# A helical minibinder against a Pseudomonas permease

The most distinctive residue of this site is a glutamate, sitting on a helix right beside a hydrophobic patch of methionine and leucines. It belongs to our target, the permease protein of a Pseudomonas branched-chain amino acid ABC transporter, and the sequence here may be just one domain.

Target: MQPIFFSAMAAELLAARMRFLGNAELLADTYEYNPPAGFEPESWADAAQAITEALKAGQAIPATPRNVELLVESLEGTHLIELAPPTKRRGLIELANMVAKRLEKYIGRPVRPELGHL

Starting binder, 93 residues: RKLLEEAKDLLNDAYDDAKKTKNITNEDDVDKIKEELKEQFKKEKKEIIEKLKKRGDNKKEKSIEVLIEIIIDIVALLFRLELQEKQEEKEKQ

Computed backbone of the complex, before any changes:
């Protein structure tokens, strides 16, 4: 599978969400988040950190099953858009939808971003 | 939930301050703001961590540092989206 490249803005969105997914305490404190079956904290955190570093470096993300799972979860399972002022959330939502649509096309299955209470 | 609400306040303050004090016309300006926020939070880290702790669990200093990094990334992203909107407007002319 060819590595997945993201634009600078998409990479920044995903990196912020990856930082969140890579921290089990923050997940537990901020949301009632249930990780996917088979999640091992050490393994998930390491993969999320590696993805974060690659995104920050403008590098393509290897399309391993674990990386794909984390990319999908970063879009479907977190509410970081809620951190933005309500008047600024529309642009973030549109970006998240665009990134999710691209990932869906790439992997051949639906990706439905979590948009908070909009 | 309480930690998230404090993070919202910190993000809004950082965004508003940068918007009032910086003339943002290109991606280099956004990158500079991002670096300036990193330095600002480094200097003010103790106060920010204590403010976030009042809204959350005092045992979670590492999580608070990660949340500060997330705030910086989102502030930068908001400005990048604003630049994109301005560029699209210009191209329609």

All structures and binding effects here are computed estimates, and only experiments could confirm them.

That glutamate is the target's E12. The binder lays helix 3 across the site, helix 1 runs past the target's L83 and K88, and helix 2 reaches E12 through K34. Every swap is in the binder, and each mutant is built on and compared with the incumbent, the best design so far.

## The surface around the target's L80 and L83

With K8L in helix 1, the modelled interaction gets weaker. Lysine lies against the target's E82 and L83, whereas leucine keeps only L83. A long, positive side chain probably suits this acidic edge better, though the binder's distant K34 also loses its salt bridge to E12.

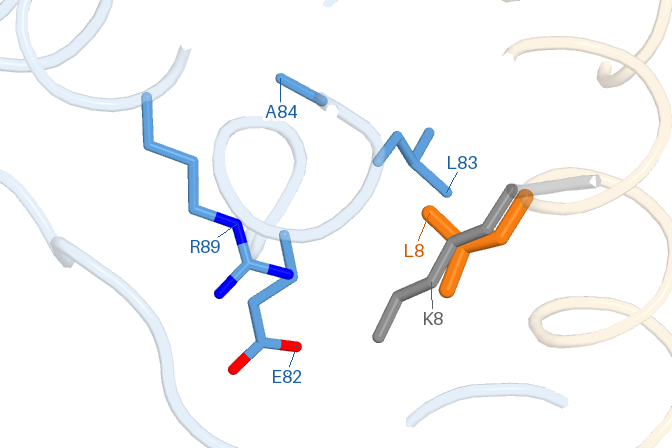
K8L near the target's E82 and L83, with the old side chain gray, the new one orange and target residues blue. Here and below, any dashes link polar atoms that lie close in one sampled model; the text follows the consensus of the predictions, so the two can differ.

I70Y, in helix 3, comes out far behind in the prediction. Isoleucine nestles among the target's A16, R19, F20 and L80, and with tyrosine the complex cannot be placed reliably. The likely trouble is a large, polar-tipped ring in a snug hydrophobic space.

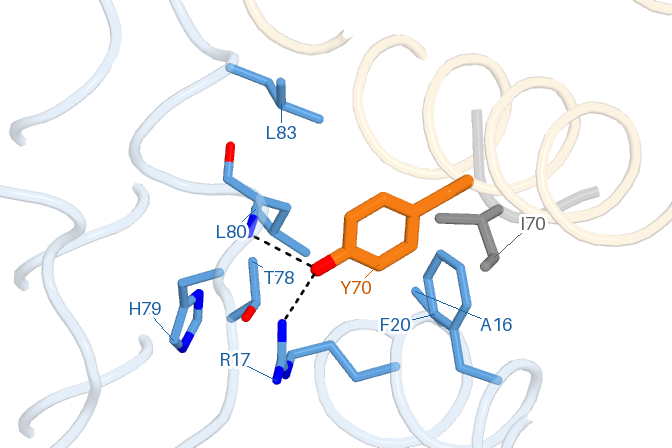
I70Y with the target's A16, F20 and L80.

L4F with V66A is predicted to bind more tightly, and becomes the incumbent. In helix 1, phenylalanine keeps leucine's contacts with the target's T30, Y31 and L83 and adds E82. In helix 3, alanine only grazes the target's R19, where valine rested, and the binder's E69 loses its salt bridge to that arginine. The broader ring is a plausible source of the gain, but the swaps come together.

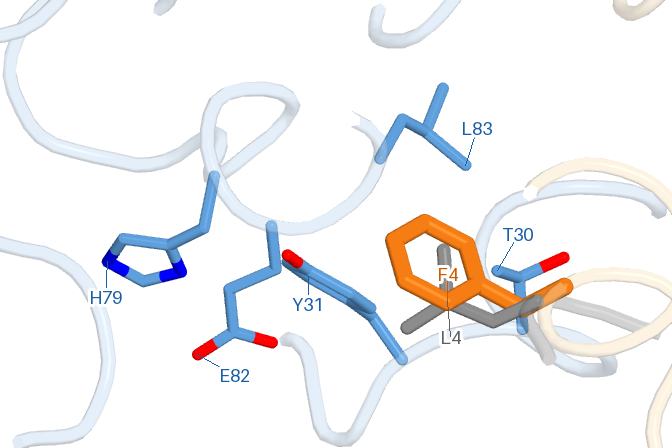
L4F among the target's T30, Y31, E82 and L83.

## The hydrophobic patch and its rim

Combining K60Y and L77Y is predicted to diminish binding sharply. K60, in a binder loop, only brushes the target's E25 and D29, while L77 in helix 3 sits against M9, E12, L13 and L92. The mutant has no dependable modelled arrangement. I suspect crowding at 77, though either tyrosine could be responsible.

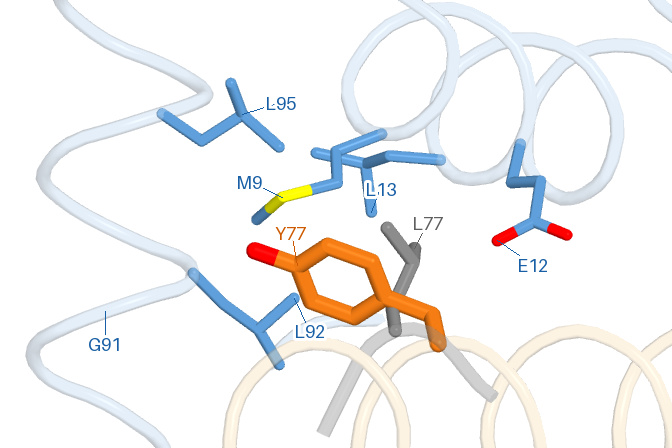
L77Y with the target's M9, E12, L13 and L92.

N12F plus K34R comes out behind in the prediction. The binder's N12, in helix 1, hardly reaches the target, and phenylalanine there settles against A84 and P85. Arginine at 34 preserves the salt bridge to the target's E12. The binder's Y15 loses its hydrogen bond to K88, but new salt bridges appear elsewhere, so the contacts offer no clear explanation.

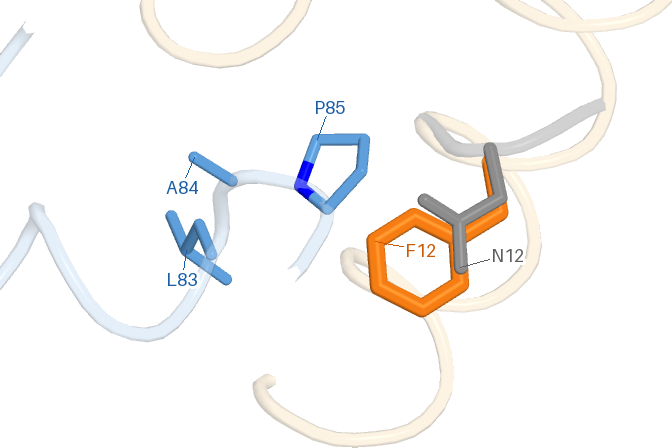
N12F beside the target's L83, A84 and P85.

## The acidic edge at E25 and D29

L3P with K60E leaves predicted binding about where it was. Proline in helix 1 largely gives up leucine's contact with the target's D29, while the loop's new glutamate makes a backbone hydrogen bond with E25. The effects may cancel, or both may be small.

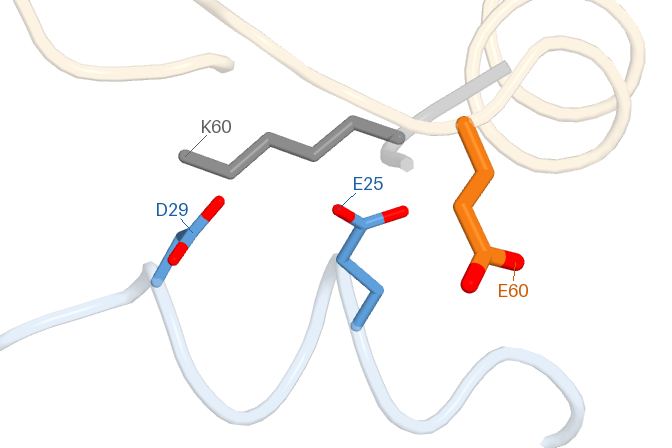
K60E near the target's E25 and D29.

K60R alone also makes no real difference to the prediction, so the incumbent stays. Arginine forms a salt bridge with the target's D29, which lysine scarcely reaches, while the binder's L3 loses contact with it. An exposed ion pair may gain little over leaving both charges in water.

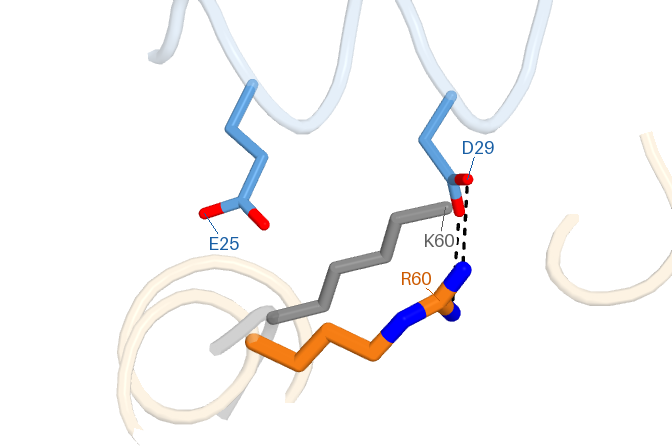
K60R with the target's E25 and D29.

## The far end of helix 3

The pair L78I and R80S is predicted to bind more weakly. Isoleucine keeps leucine's contacts with the target's K88 and L92 but loses A84. Serine is too short to replace arginine, which lies along the target's M9 and pairs with E12. That salt bridge looks the larger loss, although neither swap is tested alone.

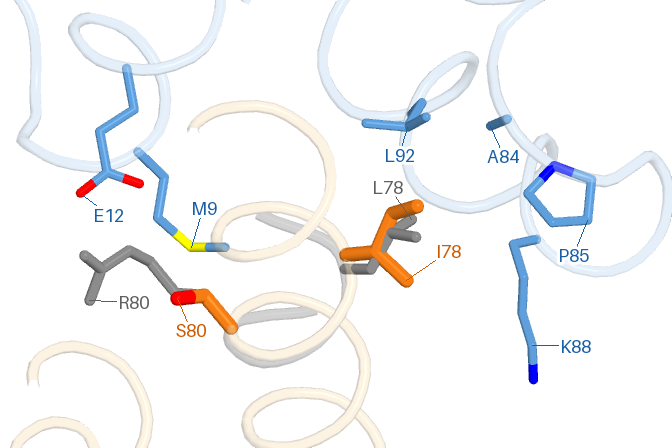
L78I and R80S with the target's M9, E12, A84, K88 and L92.

## The loop and the N-terminus

With K59A the modelled interaction gets stronger, and this mutant takes over as incumbent. Lysine and alanine alike only skim the target's E25, so local contacts don't explain it. The gains are at the binder's N-terminus, where R1 meets the target's T30, and K2 and F4 make backbone hydrogen bonds with D29. Trimming the loop residue may let that end settle differently.

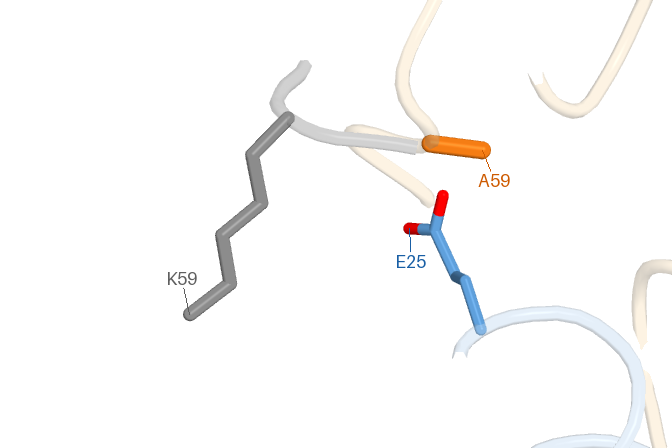
K59A near the target's E25, with the old binder laid onto the new pose.

## The target's E12 and M9

K2P together with D73N is predicted to boost binding, and both swaps carry forward. Aspartate 73, in helix 3, forms a salt bridge with the target's K56 but sits close to the like-charged E12. Neutral asparagine trades that bridge for a hydrogen bond to E12's backbone, and the binder's E69 pairs with R19 again. Proline in helix 1 loses K2's backbone hydrogen bond with D29. Relief of repulsion is an attractive reading, though the proline may contribute.

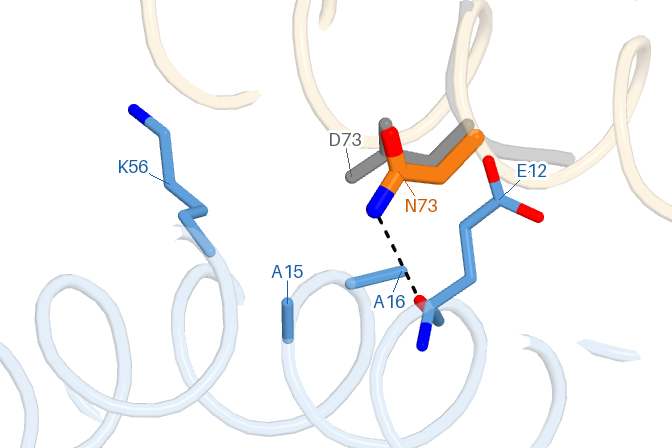
D73N with the target's E12, A16 and K56.

For A59S with L81A, the modelled interaction gets much weaker. Serine, like alanine, is only marginally in touch with the target's E25. Leucine 81 in helix 3 covers the target's M9, G91 and L92, whereas alanine just grazes M9. Uncovering that hydrophobic surface is the likelier cost, though the binder's R1 also loses its hold on E32 and E82.

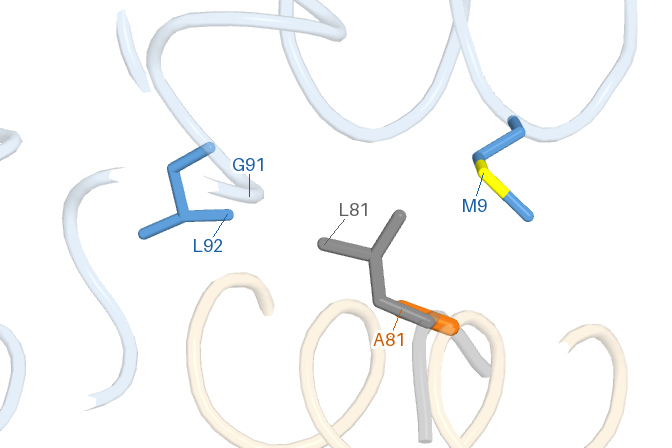
L81A with the target's M9, G91 and L92.

## Helix 1 against the target

Y15K is predicted to bind far more weakly. The tyrosine ring rests on the target's K88, and lysine replaces that packing with a nearby like charge. Repulsion and lost packing probably both count, and the binder's R1 also loses contacts.

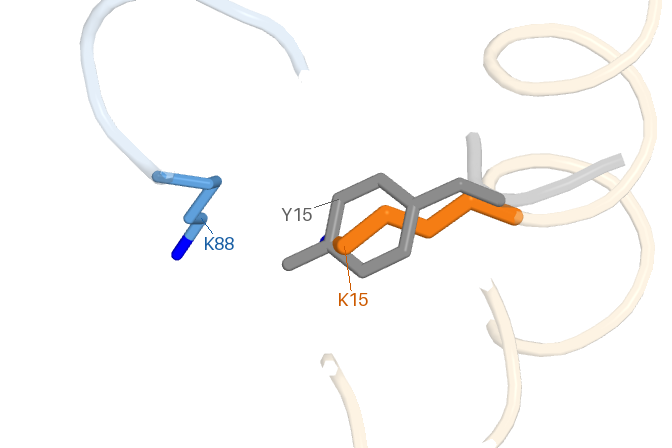
Y15K beside the target's K88.

Y15F with E69Q also falls far behind in the prediction. Phenylalanine still lies against the target's K88. Glutamine in helix 3 stays against R19 but cannot form glutamate's salt bridge, and the binder's N73 leaves the backbone of E12 for other hydrogen bonds. The lost charge pair is a reasonable suspect, but the missing tyrosine hydroxyl may matter too.

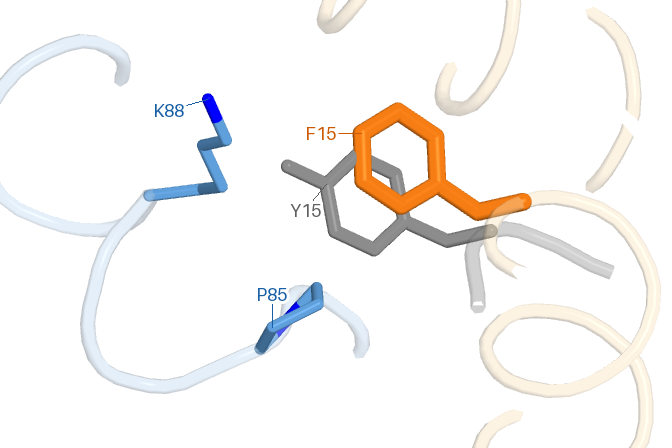
Y15F near the target's P85 and K88.

F4V plus A59S is predicted to diminish binding greatly. In the incumbent, phenylalanine spans the target's T30, H79, E82 and L83 and makes a backbone hydrogen bond with D29. Valine only brushes D29 and L83, while serine again does little at E25. This fits a need for bulk at position 4, although A59S is never tested alone.

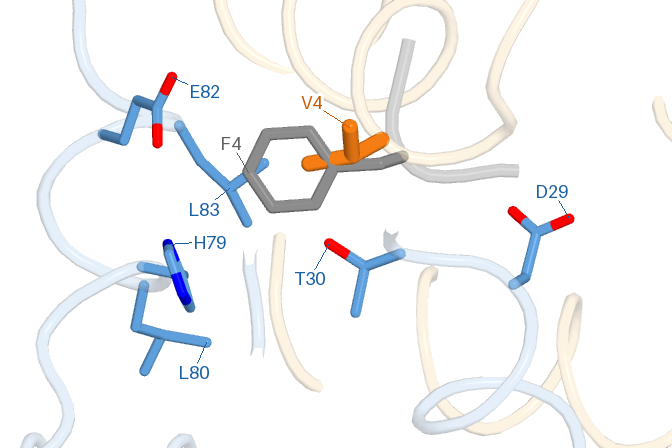
F4V with the target's D29, T30, H79, E82 and L83.

L3V with K34E makes the modelled interaction much weaker. Leucine lies across the target's E25, L26 and D29, and valine holds no lasting contact. At 34, a salt bridge with the target's E12 becomes an encounter between acids. Either change could account for the drop.

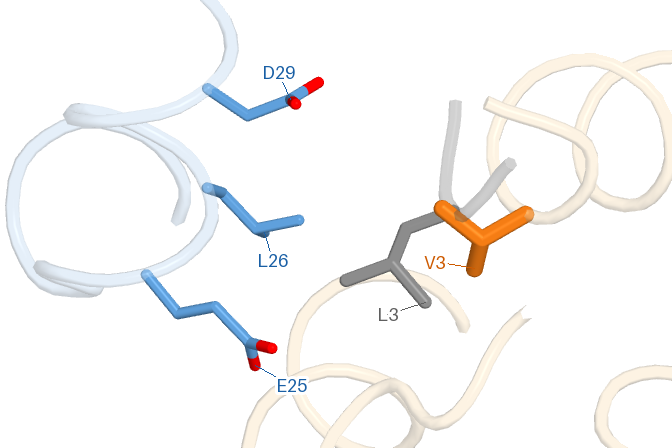
L3V near the target's E25, L26 and D29.

## Helix 3 across E12 and the patch

R1H with the reversion N73D comes out well behind in the prediction, a large drop. Arginine touches the target's T30 and E32 and pairs with E82, whereas histidine moves to D29. Aspartate regains the salt bridge with the target's K56, but loses the hydrogen bond to E12's backbone and restores the like charge. That supports a neutral residue at 73 without separating it from the N-terminal losses.

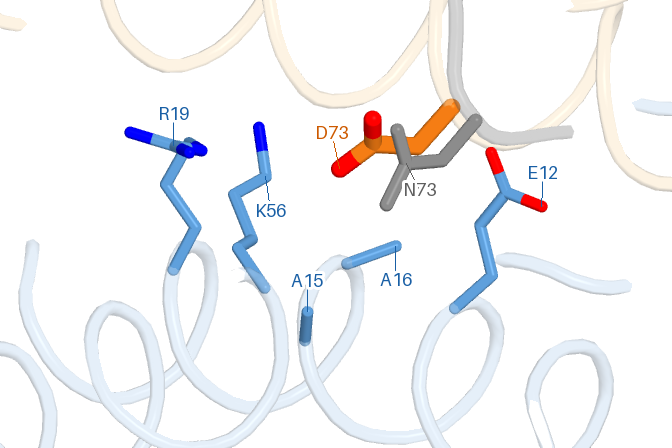
N73D with the target's E12, A16 and K56.

N73Y on its own is predicted to bind more weakly. Tyrosine lies against the target's A15, A16 and K56 but gives up asparagine's hydrogen bond to the E12 backbone. Being uncharged is apparently not enough, and the compact amide seems the better fit.

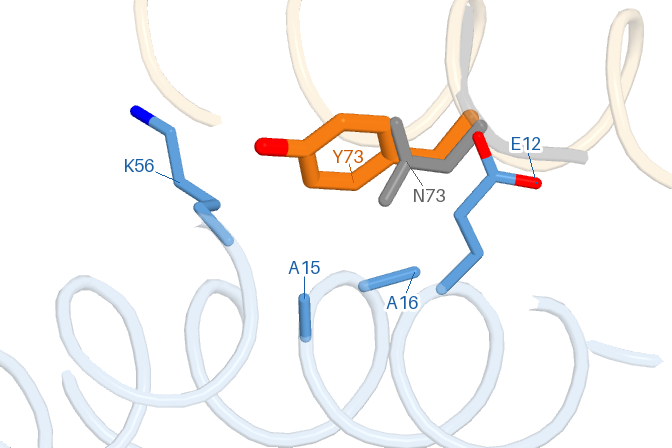
N73Y with the target's E12, A15, A16 and K56.

With L77W, predicted binding weakens sharply. Tryptophan keeps the target's M9, L92 and L95, and adds A84 and a backbone hydrogen bond with E12. However, it loses leucine's contact with L13, and the binder's Y15 comes off K88. As may have happened with tyrosine here, the ring probably needs more room than the patch offers.

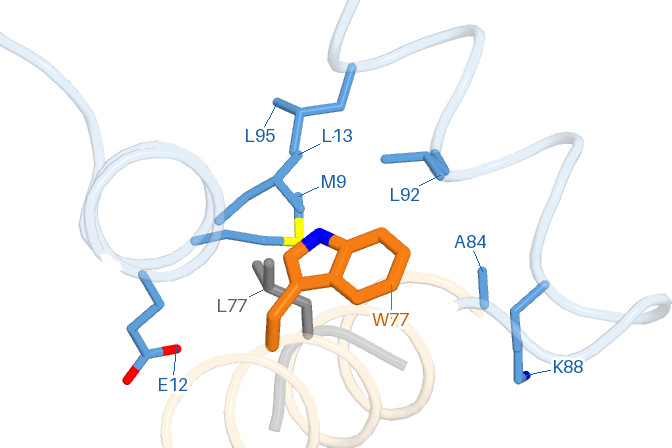
L77W among the target's M9, E12, L13, A84, L92 and L95.

## What this target wants

The best design overall carries K2P, L4F, K59A, V66A and D73N. It comes out far ahead of the start in the prediction, with a confidently modelled interface.

Final binder: RPLFEEAKDLLNDAYDDAKKTKNITNEDDVDKIKEELKEQFKKEKKEIIEKLKKRGDNAKEKSIEALIEIIINIVALLFRLELQEKQEEKEKQ

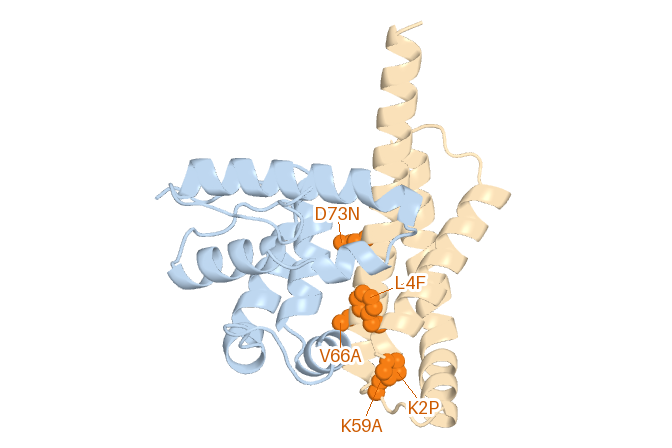
The final complex, with the target pale blue, the binder pale orange and side chains that differ from the start as orange spheres.

The predictions favor an aliphatic core on helix 3, with I70 against the target's A16, F20 and L80, and L77, L78 and L81 over the patch around M9 and L92. On helix 1 they favor leucine at 3, phenylalanine at 4, lysine at 8 and tyrosine at 15, the last resting on the target's K88.

Around the target's E12, the favored arrangement is positive charge from the binder's K34 and R80, with a small neutral amide at 73. The binder's E69 pairs with the target's R19, and R1 with the target's E82. In the loop, alanine does better than lysine at 59, while 60 appears tolerant of either charge.

The predictions argue against large aromatics at 70, 73 and 77, smaller side chains at 3, 4 or 81, new acids beside the target's E12, and lysine at 15 facing K88. Many of these preferences rest on paired swaps, so the firmest are those seen singly, at binder positions 8, 15, 59, 70, 73 and 77.